How does a small protein grip a surface where oily and charged groups lie side by side? The target, the ATP synthase epsilon chain from Desulfurobacteriaceae, offers strands bearing aromatic rings, small residues and arginines, with charged helices nearby. A binder must cover nonpolar surface without stranding polar groups away from water.

Target sequence: MAGKGIPAEMKLQLASATGKHYELTVKEVYVETDDGDLGVLPGHQPEFYRISAGFVSCRTADGEEVRKLVYNGFVQVEPDVVRIGVQEIYEPGEVDVEAVEREVAELKELLTSLGEEEEARRAEVEAEIARKEKLIRKAR

Starting minibinder, 78 residues: MKVDLDLSGMSEEEAYDVIEEEIENLAEEYPDDKVFVIKVKYKDLLYQVFVLVYKDEDGEEKYTLLVENGGSIYFEIR

This is the structural model for those sequences.
């Protein structure tokens, strides 16, 4: 049992499909998930949640505060690490909201062109619209 | 709409094997990338498969997968 006590610190590993990677030693991570807001301290039980869009915040061991907005992925919690894999990571204020609004409008137009028999495609488009609308709300 | 993999007609075990092979190929082709998103058609449903590549405490490469169709879903660690 040597070394079995609750760790004083943990890692935050955050990565995007667009090639952004962050690894930080942190005392605490806060994550907004589809199932509610999550505060993680070292020793937290394993958990797994979907993220449509939400903020990830932490305080590093050096006392620096870090805040990112993440889009479309998940958080995996283990006692010594929080892993977040997402489609995209933004700095606060980095989202081009007007561009995302145009993407939503295009998706809504696509949705009107899909027939009733294209249920799977319609569901995918509806989910993408919902995720992008959440991103807009978070970014404003 | 573009689907990366059409696995219709397979058993779930077979479909999972094909997804794992694609992940391995992507990780080999793009060794610096940590996240992949694969679109999969299976039994008339469209799925997104999110893949997070990481190293465990022993230095072994692992994958965490999220498989989702429109809001339902599922995960696994390899």
């Amino acid at each position: 049992m040597a070394g079995k006590g609750i760790p004083a610190e943990m890692k935050l590993q955050l990565a995007s499909a667009t090639g952004k990677h962050y690894e930080l030693t942190v005392k605490e991570v806060y994550v907004e998930t589809d199932d509610g807001d999550l505060g993680v301290l070292p020793g937290h039980q394993p958990e797994f949640y979907r993220i449509s869009a939400g903020f990830v915040s932490c305080r590093t061991a050096d006392g620096e505060e870090v805040r990112k907005l993440v889009y479309n992925g998940f958080v995996q919690v283990e006692p010594d690490v929080v892993r977040i894999g997402v489609q995209e990571i933004y700095e606060p204020g980095e989202v081009d909201v007007e561009a995302v609004e145009r993407e939503v409008a295009e998706l809504k137009e696509l949705l009107t062109s899909l027939g009733e028999e294209e249920e799977a495609r319609r569901a995918e488009v509806e989910a993408e619209i919902a995720r992008k609308e959440k991103l807009i709300r978070k970014a404003r | 709409m573009k689907v990366d993999l059409d696995l219709s007609g397979m058993s779930e075990e077979e479909a999972y094997d094909v997804i794992e092979e694609e992940i391995e190929n992507l990780a080999e082709e793009y060794p610096d990338d940590k996240v992949f998103v694969i679109k999969v058609k299976y039994k008339d449903l469209l799925y997104q498969v999110f893949v997070l590549v990481y190293k465990d405490e022993d230095g072994e490469e692992k994958y965490t997968l999220l498989v989702e169709n429109g809001g339902s879903i599922y995960f696994e660690i390899r």

All structures and changes in binding described here are computed, and none is measured. Each step makes one or two replacements in the current lead, the best design up to that point.

## Step 1: L52I and Y54D

Binder L52 lies against target F74, R83 and G85, and binder Y54 against R83. What follows from L52I with Y54D?

Result: Predicted affinity decreases sharply. D54 forms a salt bridge with target R83, but I52 only grazes G85, the binder shifts, and its T64 loses a hydrogen bond to target Q76. The new charge pair apparently cannot repay the lost packing.

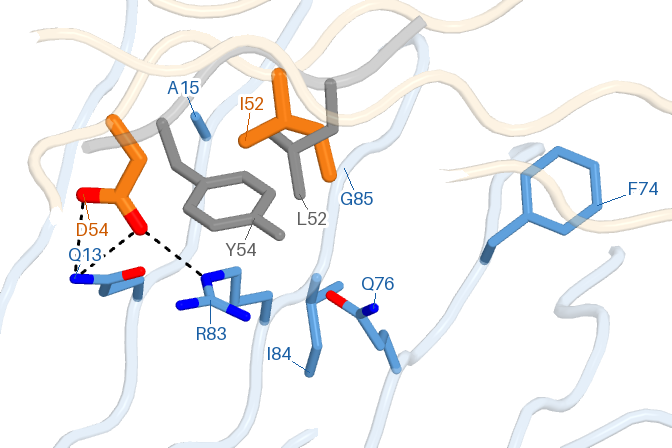
L52I and Y54D near target F74, R83 and G85, with old side chains gray, new ones orange and target residues blue. In every panel, a dashed line is a polar contact in that particular model; the description keeps to bonds found in a majority of the models.

## Step 2: E68D and F75L

Binder E68 rests against target R50 in a salt bridge, while binder F75 touches target F48. How do the smaller side chains of E68D and F75L fare?

Result: The pair is predicted to be harmless, and the starting design remains the current lead. D68 keeps the salt bridge and L75 still meets F48, so each probably preserves the chemistry that matters.

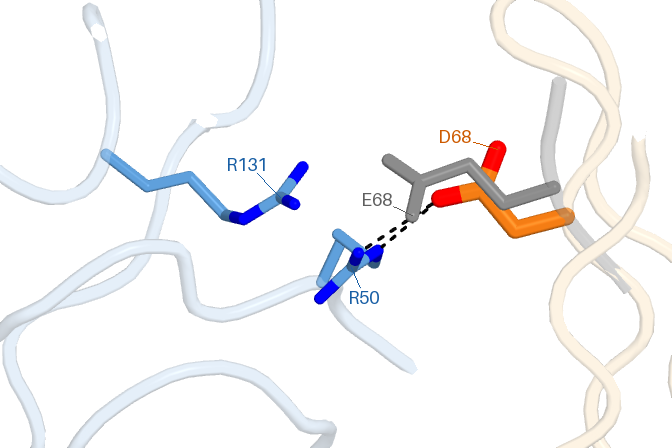
E68D with target R50 and R131.

## Step 3: V35T and D44S

On the binder's first strand, V35 contacts target A15, S16, A17 and G85, while its loop residue D44 just brushes target A120. What do V35T and D44S do?

Result: They are predicted to weaken binding greatly. T35 keeps its neighbors and hydrogen-bonds to the A15 backbone, while S44 and binder L46 both lose touch with A120. Burying a hydroxyl may cost more than the bond returns, though the two replacements are not separated.

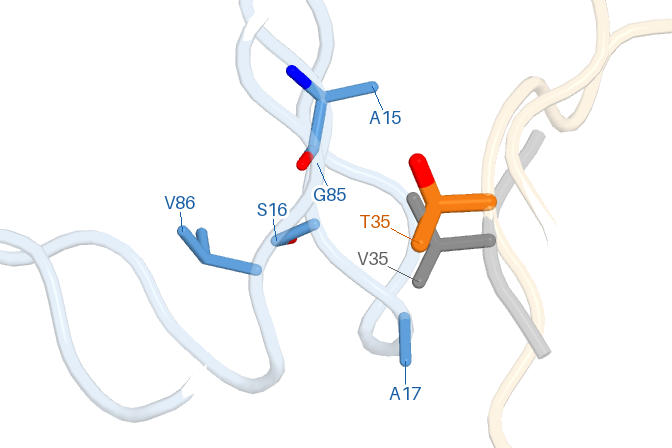
V35T among target A15, S16, A17 and G85.

## Step 4: F75Y

Binder F75, on the fourth strand, leans against target F48. Does the hydroxyl added by F75Y matter?

Result: The design ranks better and becomes the current lead. Y75 still meets F48, while a few contacts with target R121 and H21 disappear elsewhere. The contacts do not explain the gain.

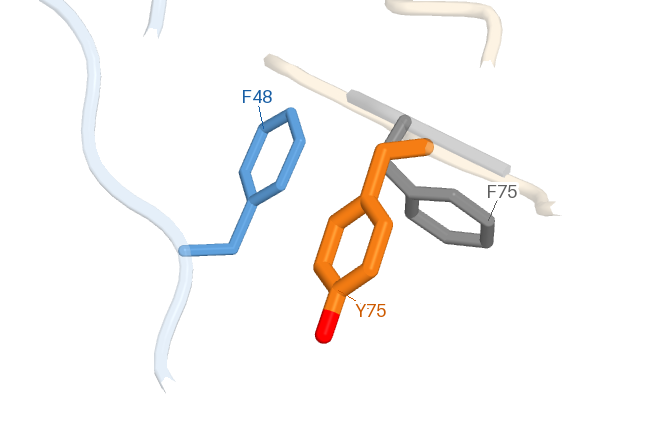
F75Y beside target F48.

## Step 5: E68T

Binder E68, on the third strand, pairs with target R50. What happens when E68T puts a short, neutral side chain there?

Result: The replacement is computed to be strongly unfavorable. The binder can no longer be placed reliably on the target, plausibly because the salt bridge is gone.

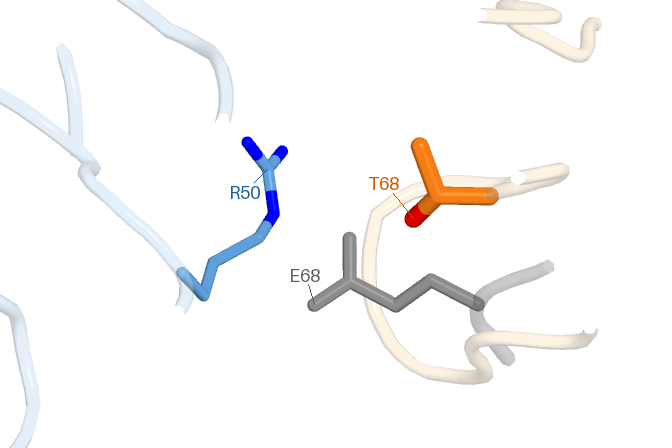
E68T with target R50.

## Step 6: E68W

An aromatic ring can also associate with arginine. How does E68W compare with the glutamate's salt bridge to target R50?

Result: It ranks far worse, again without a trustworthy model of the complex. Since aspartate is tolerated while threonine and tryptophan are not, negative charge seems to be what counts.

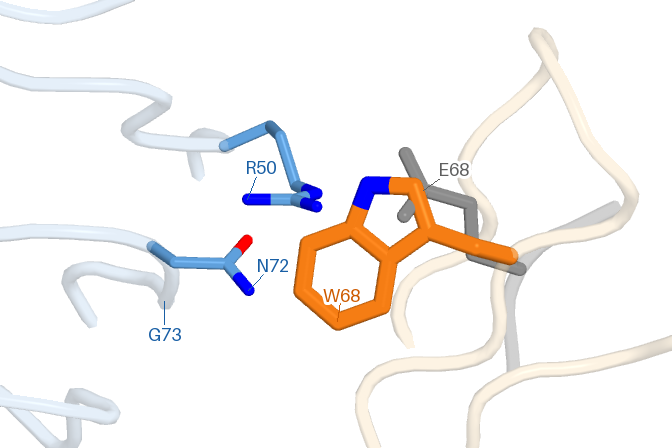
E68W laid onto the earlier design's pose, near target R50, N72 and G73.

## Step 7: Y54V and Y75H

Binder Y54 touches target R83, and binder Y75 touches target F48. What comes of exchanging both tyrosines through Y54V and Y75H?

Result: Predicted affinity decreases steeply. Both contacts persist and H75 hydrogen-bonds to target Q76, but binder T64 loses its packing against Q76. Smaller side chains may cover the surface less well, though either replacement could be responsible.

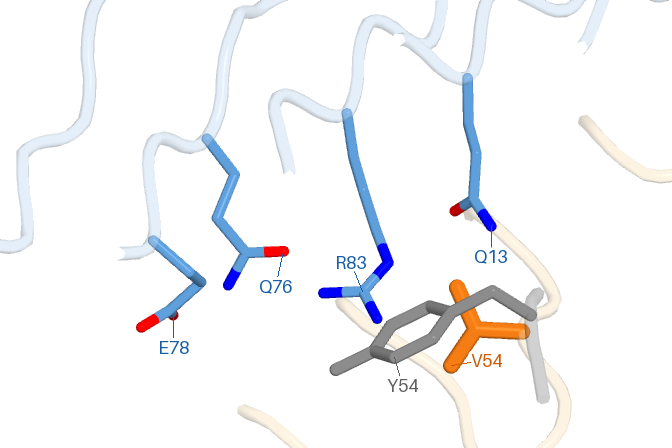
Y54V near target Q13, Q76, E78 and R83.

## Step 8: V35F and E57F

Binder V35 sits over target A15, S16, A17 and G85, and binder loop residue E57 lies near the similarly charged target D80. What do two rings, V35F and E57F, bring?

Result: Predicted binding is essentially unchanged, and the pair is not kept. F35 additionally reaches target F74 and V86, F57 only skims D80, and binder F50 loses target G73. Gains and losses may cancel.

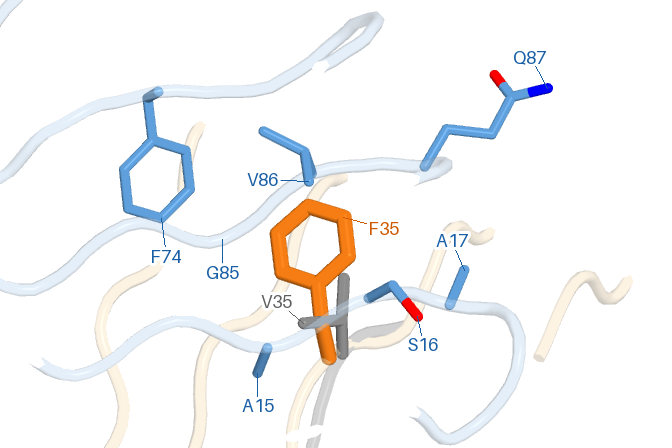
V35F among target A15, A17, F74 and V86.

## Step 9: D33Y and V35F

Binder D33, in a loop, has no lasting partner, and V35 still covers the patch around target A17 and G85. What if V35F comes with D33Y?

Result: This pair is predicted to strengthen binding, and both enter the current lead. Y33 lies along target A17, T18 and G19, while F35 again extends to F74 and V86. Comparison with step 8 suggests that the tyrosine's added coverage helps, although D33Y is never tested alone.

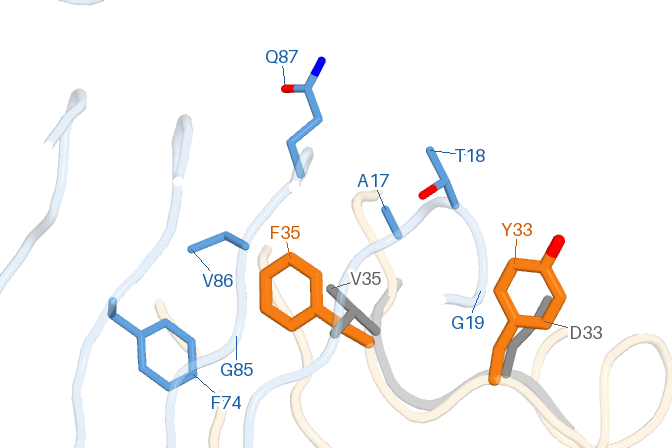
V35F and D33Y with target A17, T18, G19, F74 and V86.

## Step 10: Y30N and Y54F

In the current lead, Y54 touches target R83 and also hydrogen-bonds to target Q76, whereas binder Y30 makes no regular contact. What is the effect of Y30N with Y54F?

Result: The ranking hardly moves, and neither is kept. N30 stays off the target, and F54 gives up the hydrogen bond but retains R83, suggesting that the ring matters more than its hydroxyl.

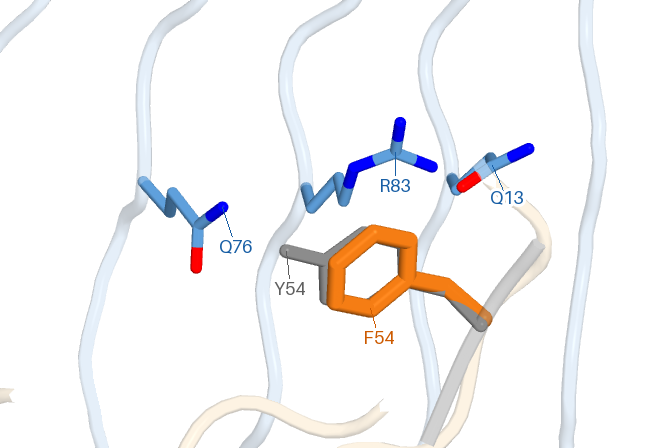
Y54F near target Q13, Q76 and R83.

## Step 11: E28K and K62R

Neither E28 in the binder's helix nor K62 on its third strand steadily touches the target. Do E28K, a charge reversal, and K62R register?

Result: They are computed to be neutral, so the current lead stands. Neither new side chain engages the target, which probably explains the indifference.

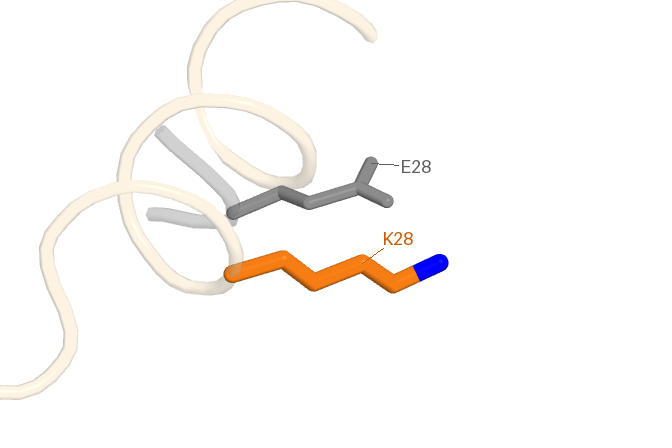
E28K, with no target residue close enough to be drawn.

## Step 12: Y54F

Binder Y54 offers its ring to target R83 and a hydrogen bond to Q76. What does Y54F do by itself?

Result: It is predicted to be harmless, with no gain to carry forward. F54 remains against R83, and this cleaner comparison indicates that the hydrogen bond is dispensable.

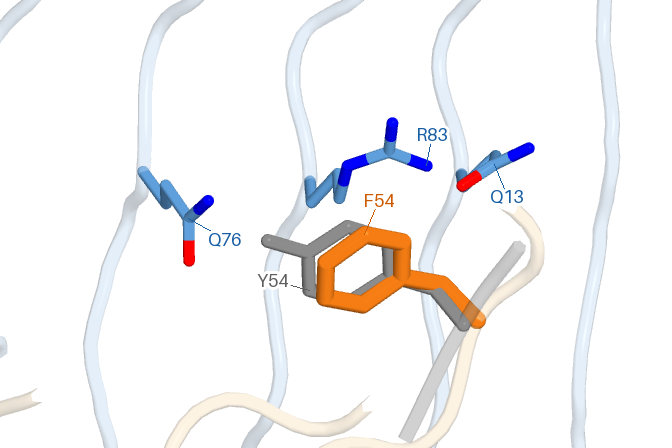
Y54F with target Q13, Q76 and R83.

## Step 13: F35Y and E57L

Binder F35 covers target A15 to A17, F74, G85 and V86, while binder E57 remains near target D80. How do F35Y and E57L fare?

Result: Together they are predicted to be very harmful. Y35 keeps the same neighbors, L57 scarcely reaches D80, and binder F50 loses contact with target R50. As in step 3, a buried hydroxyl at position 35 is a suspect, but is not isolated.

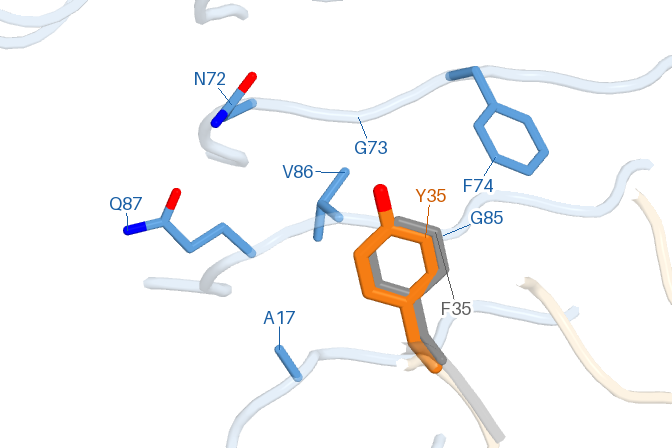
F35Y among target A17, F74, G85 and V86.

## Step 14: E57K

Binder E57 and target D80 are neighboring negative charges. What follows when E57K reverses one?

Result: Predicted affinity holds steady, and E57 stays. K57 makes no lasting contact with the target, so the original repulsion was probably weak, perhaps screened by water.

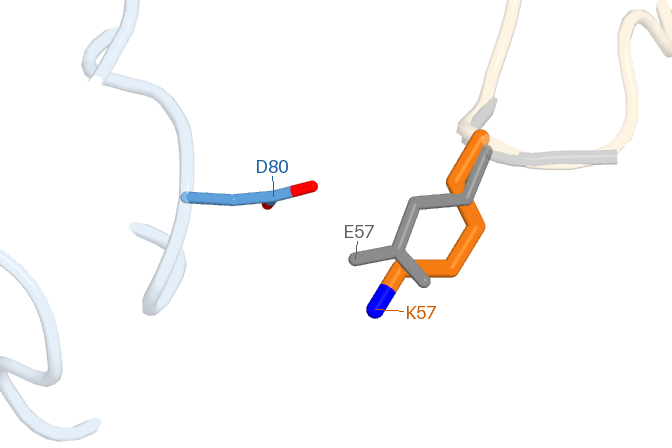
E57K and target D80.

## Step 15: L46Y and L66A

Binder L46, on the second strand, touches target helix residue A120, and binder L66, on the third, contacts target F48 and F74. What happens when L46Y enlarges one and L66A trims the other?

Result: Predicted affinity increases, and both join the current lead. Y46 spans target A120, R121 and E124, while A66 keeps only F74. Binder V37, F50 and I73 gain contacts with target Q87, G73 and F48, respectively. The ring may cover the helix better while alanine lets the sheet settle, but the credit cannot be divided.

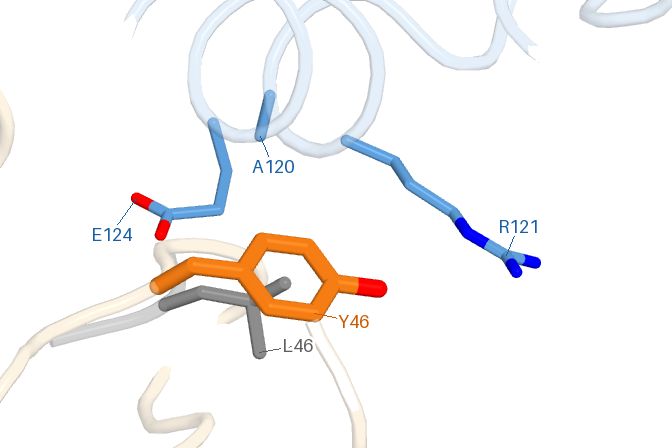
L46Y with target A120, R121 and E124.

## Step 16: Y63E and T64I

Binder T64 touches target F74 and Q76 and hydrogen-bonds to the latter, while binder Y63 has no stable target partner. What do Y63E and T64I change?

Result: The design ranks level with the current lead and is set aside. E63 finds no partner, and I64 keeps both neighbors, though Q76 loses its hydrogen bonds to binder positions 54 and 64. Nonpolar packing may compensate.

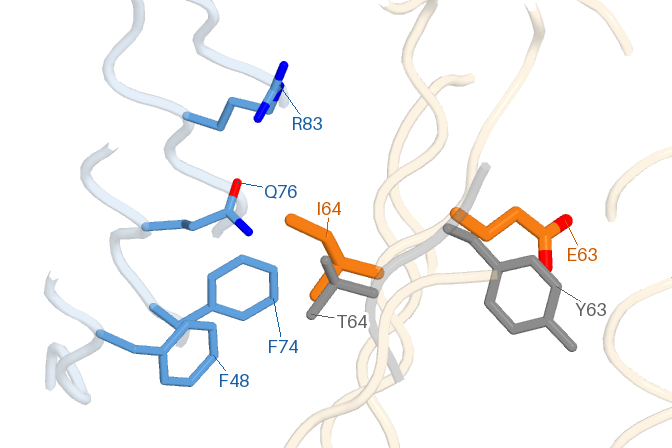
T64I and Y63E with target F48, F74, Q76 and R83.

## Step 17: T64I

How does T64I behave alone, replacing the threonine that touches target F74 and bonds to Q76?

Result: It too is computed to be neutral and is not retained. The same hydrogen bonds vanish, I64 still contacts F74 and Q76, and binder L52 gains target G85. Filling this space appears to be sufficient.

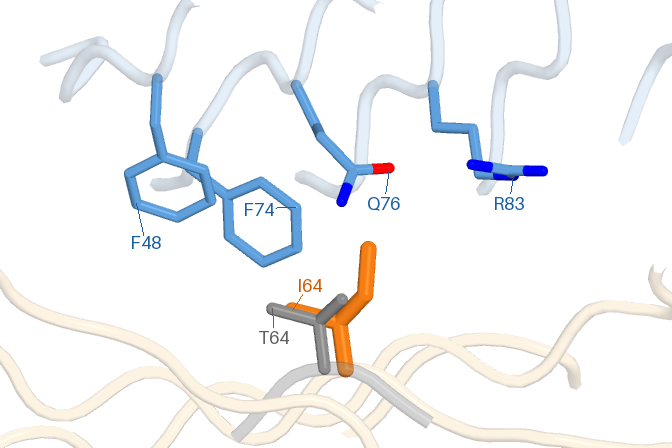
T64I near target F48, F74, Q76 and R83.

## Step 18: F50L and A66V

Binder F50 lies across target N72, G73 and F74, and binder A66 also meets F74. What comes of redistributing bulk with F50L and A66V?

Result: The pair is predicted to weaken binding. L50 loses N72, and V66 reaches target F48 as binder I73 loses it. Leucine may cover this strand less well than a flat ring, or valine may crowd the sheet.

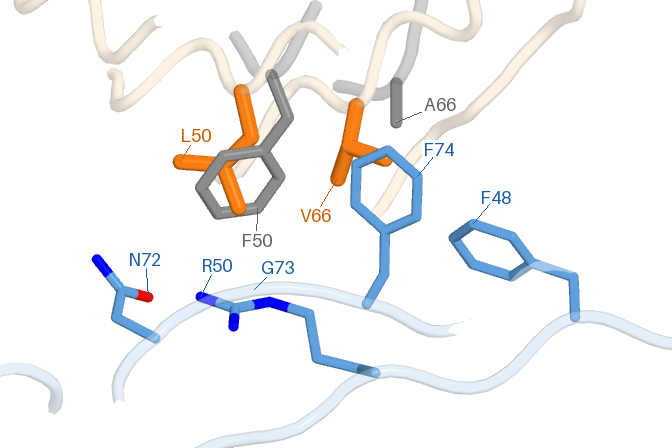
F50L and A66V with target F48, N72, G73 and F74.

## Step 19: V37I and Y54F

Binder V37 touches target Q87, and binder Y54 engages target Q76 and R83. Where do V37I and Y54F leave the design?

Result: Predicted binding is much the same, and neither is adopted. I37 adds target A17, while F54 keeps R83 without the bond to Q76. The extra contact seems to be worth little.

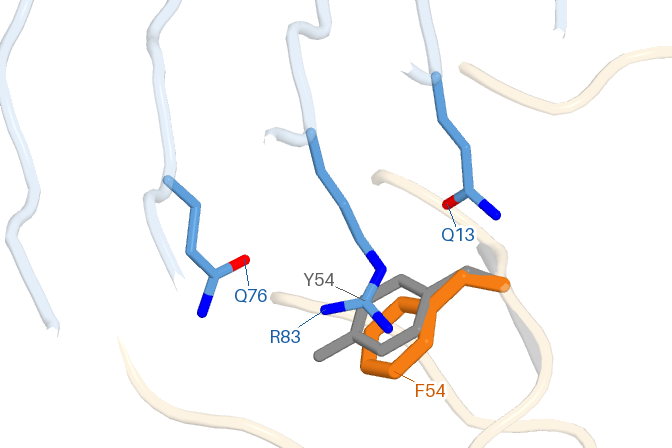
Y54F beside target Q13, Q76 and R83.

## The final design

The best design overall comes from step 15. It carries D33Y, V35F, L46Y, L66A and F75Y, ranks far better than the start, and has a confidently predicted interface.

Final sequence: MKVDLDLSGMSEEEAYDVIEEEIENLAEEYPDYKFFVIKVKYKDLYYQVFVLVYKDEDGEEKYTLAVENGGSIYYEIR

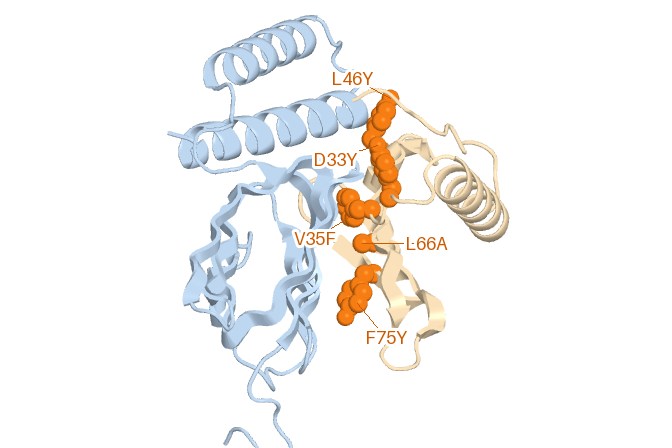
The whole final complex, with the target pale blue, the binder pale orange and side chains that differ from the start as orange spheres.

What, then, does this target want? The predictions favor a binder sheet that covers target F74 and its surroundings with nonpolar side chains, here F35, F50 and L52, together with an acid at binder position 68 facing target R50. Around that center they favor aromatic residues: binder Y33 along target A17 to G19, Y75 against target F48, a ring at 54 against target R83, and Y46 on the target helix, combined with a small A66.

The hydrogen bonds to target Q76 and the charge at binder position 57 appear optional. Above all, the predictions argue against removing the negative charge at binder position 68. With less certainty, because these replacements come in pairs, they also disfavor a hydroxyl at 35, a change of branching at 52, and giving up the rings at 50 and 54.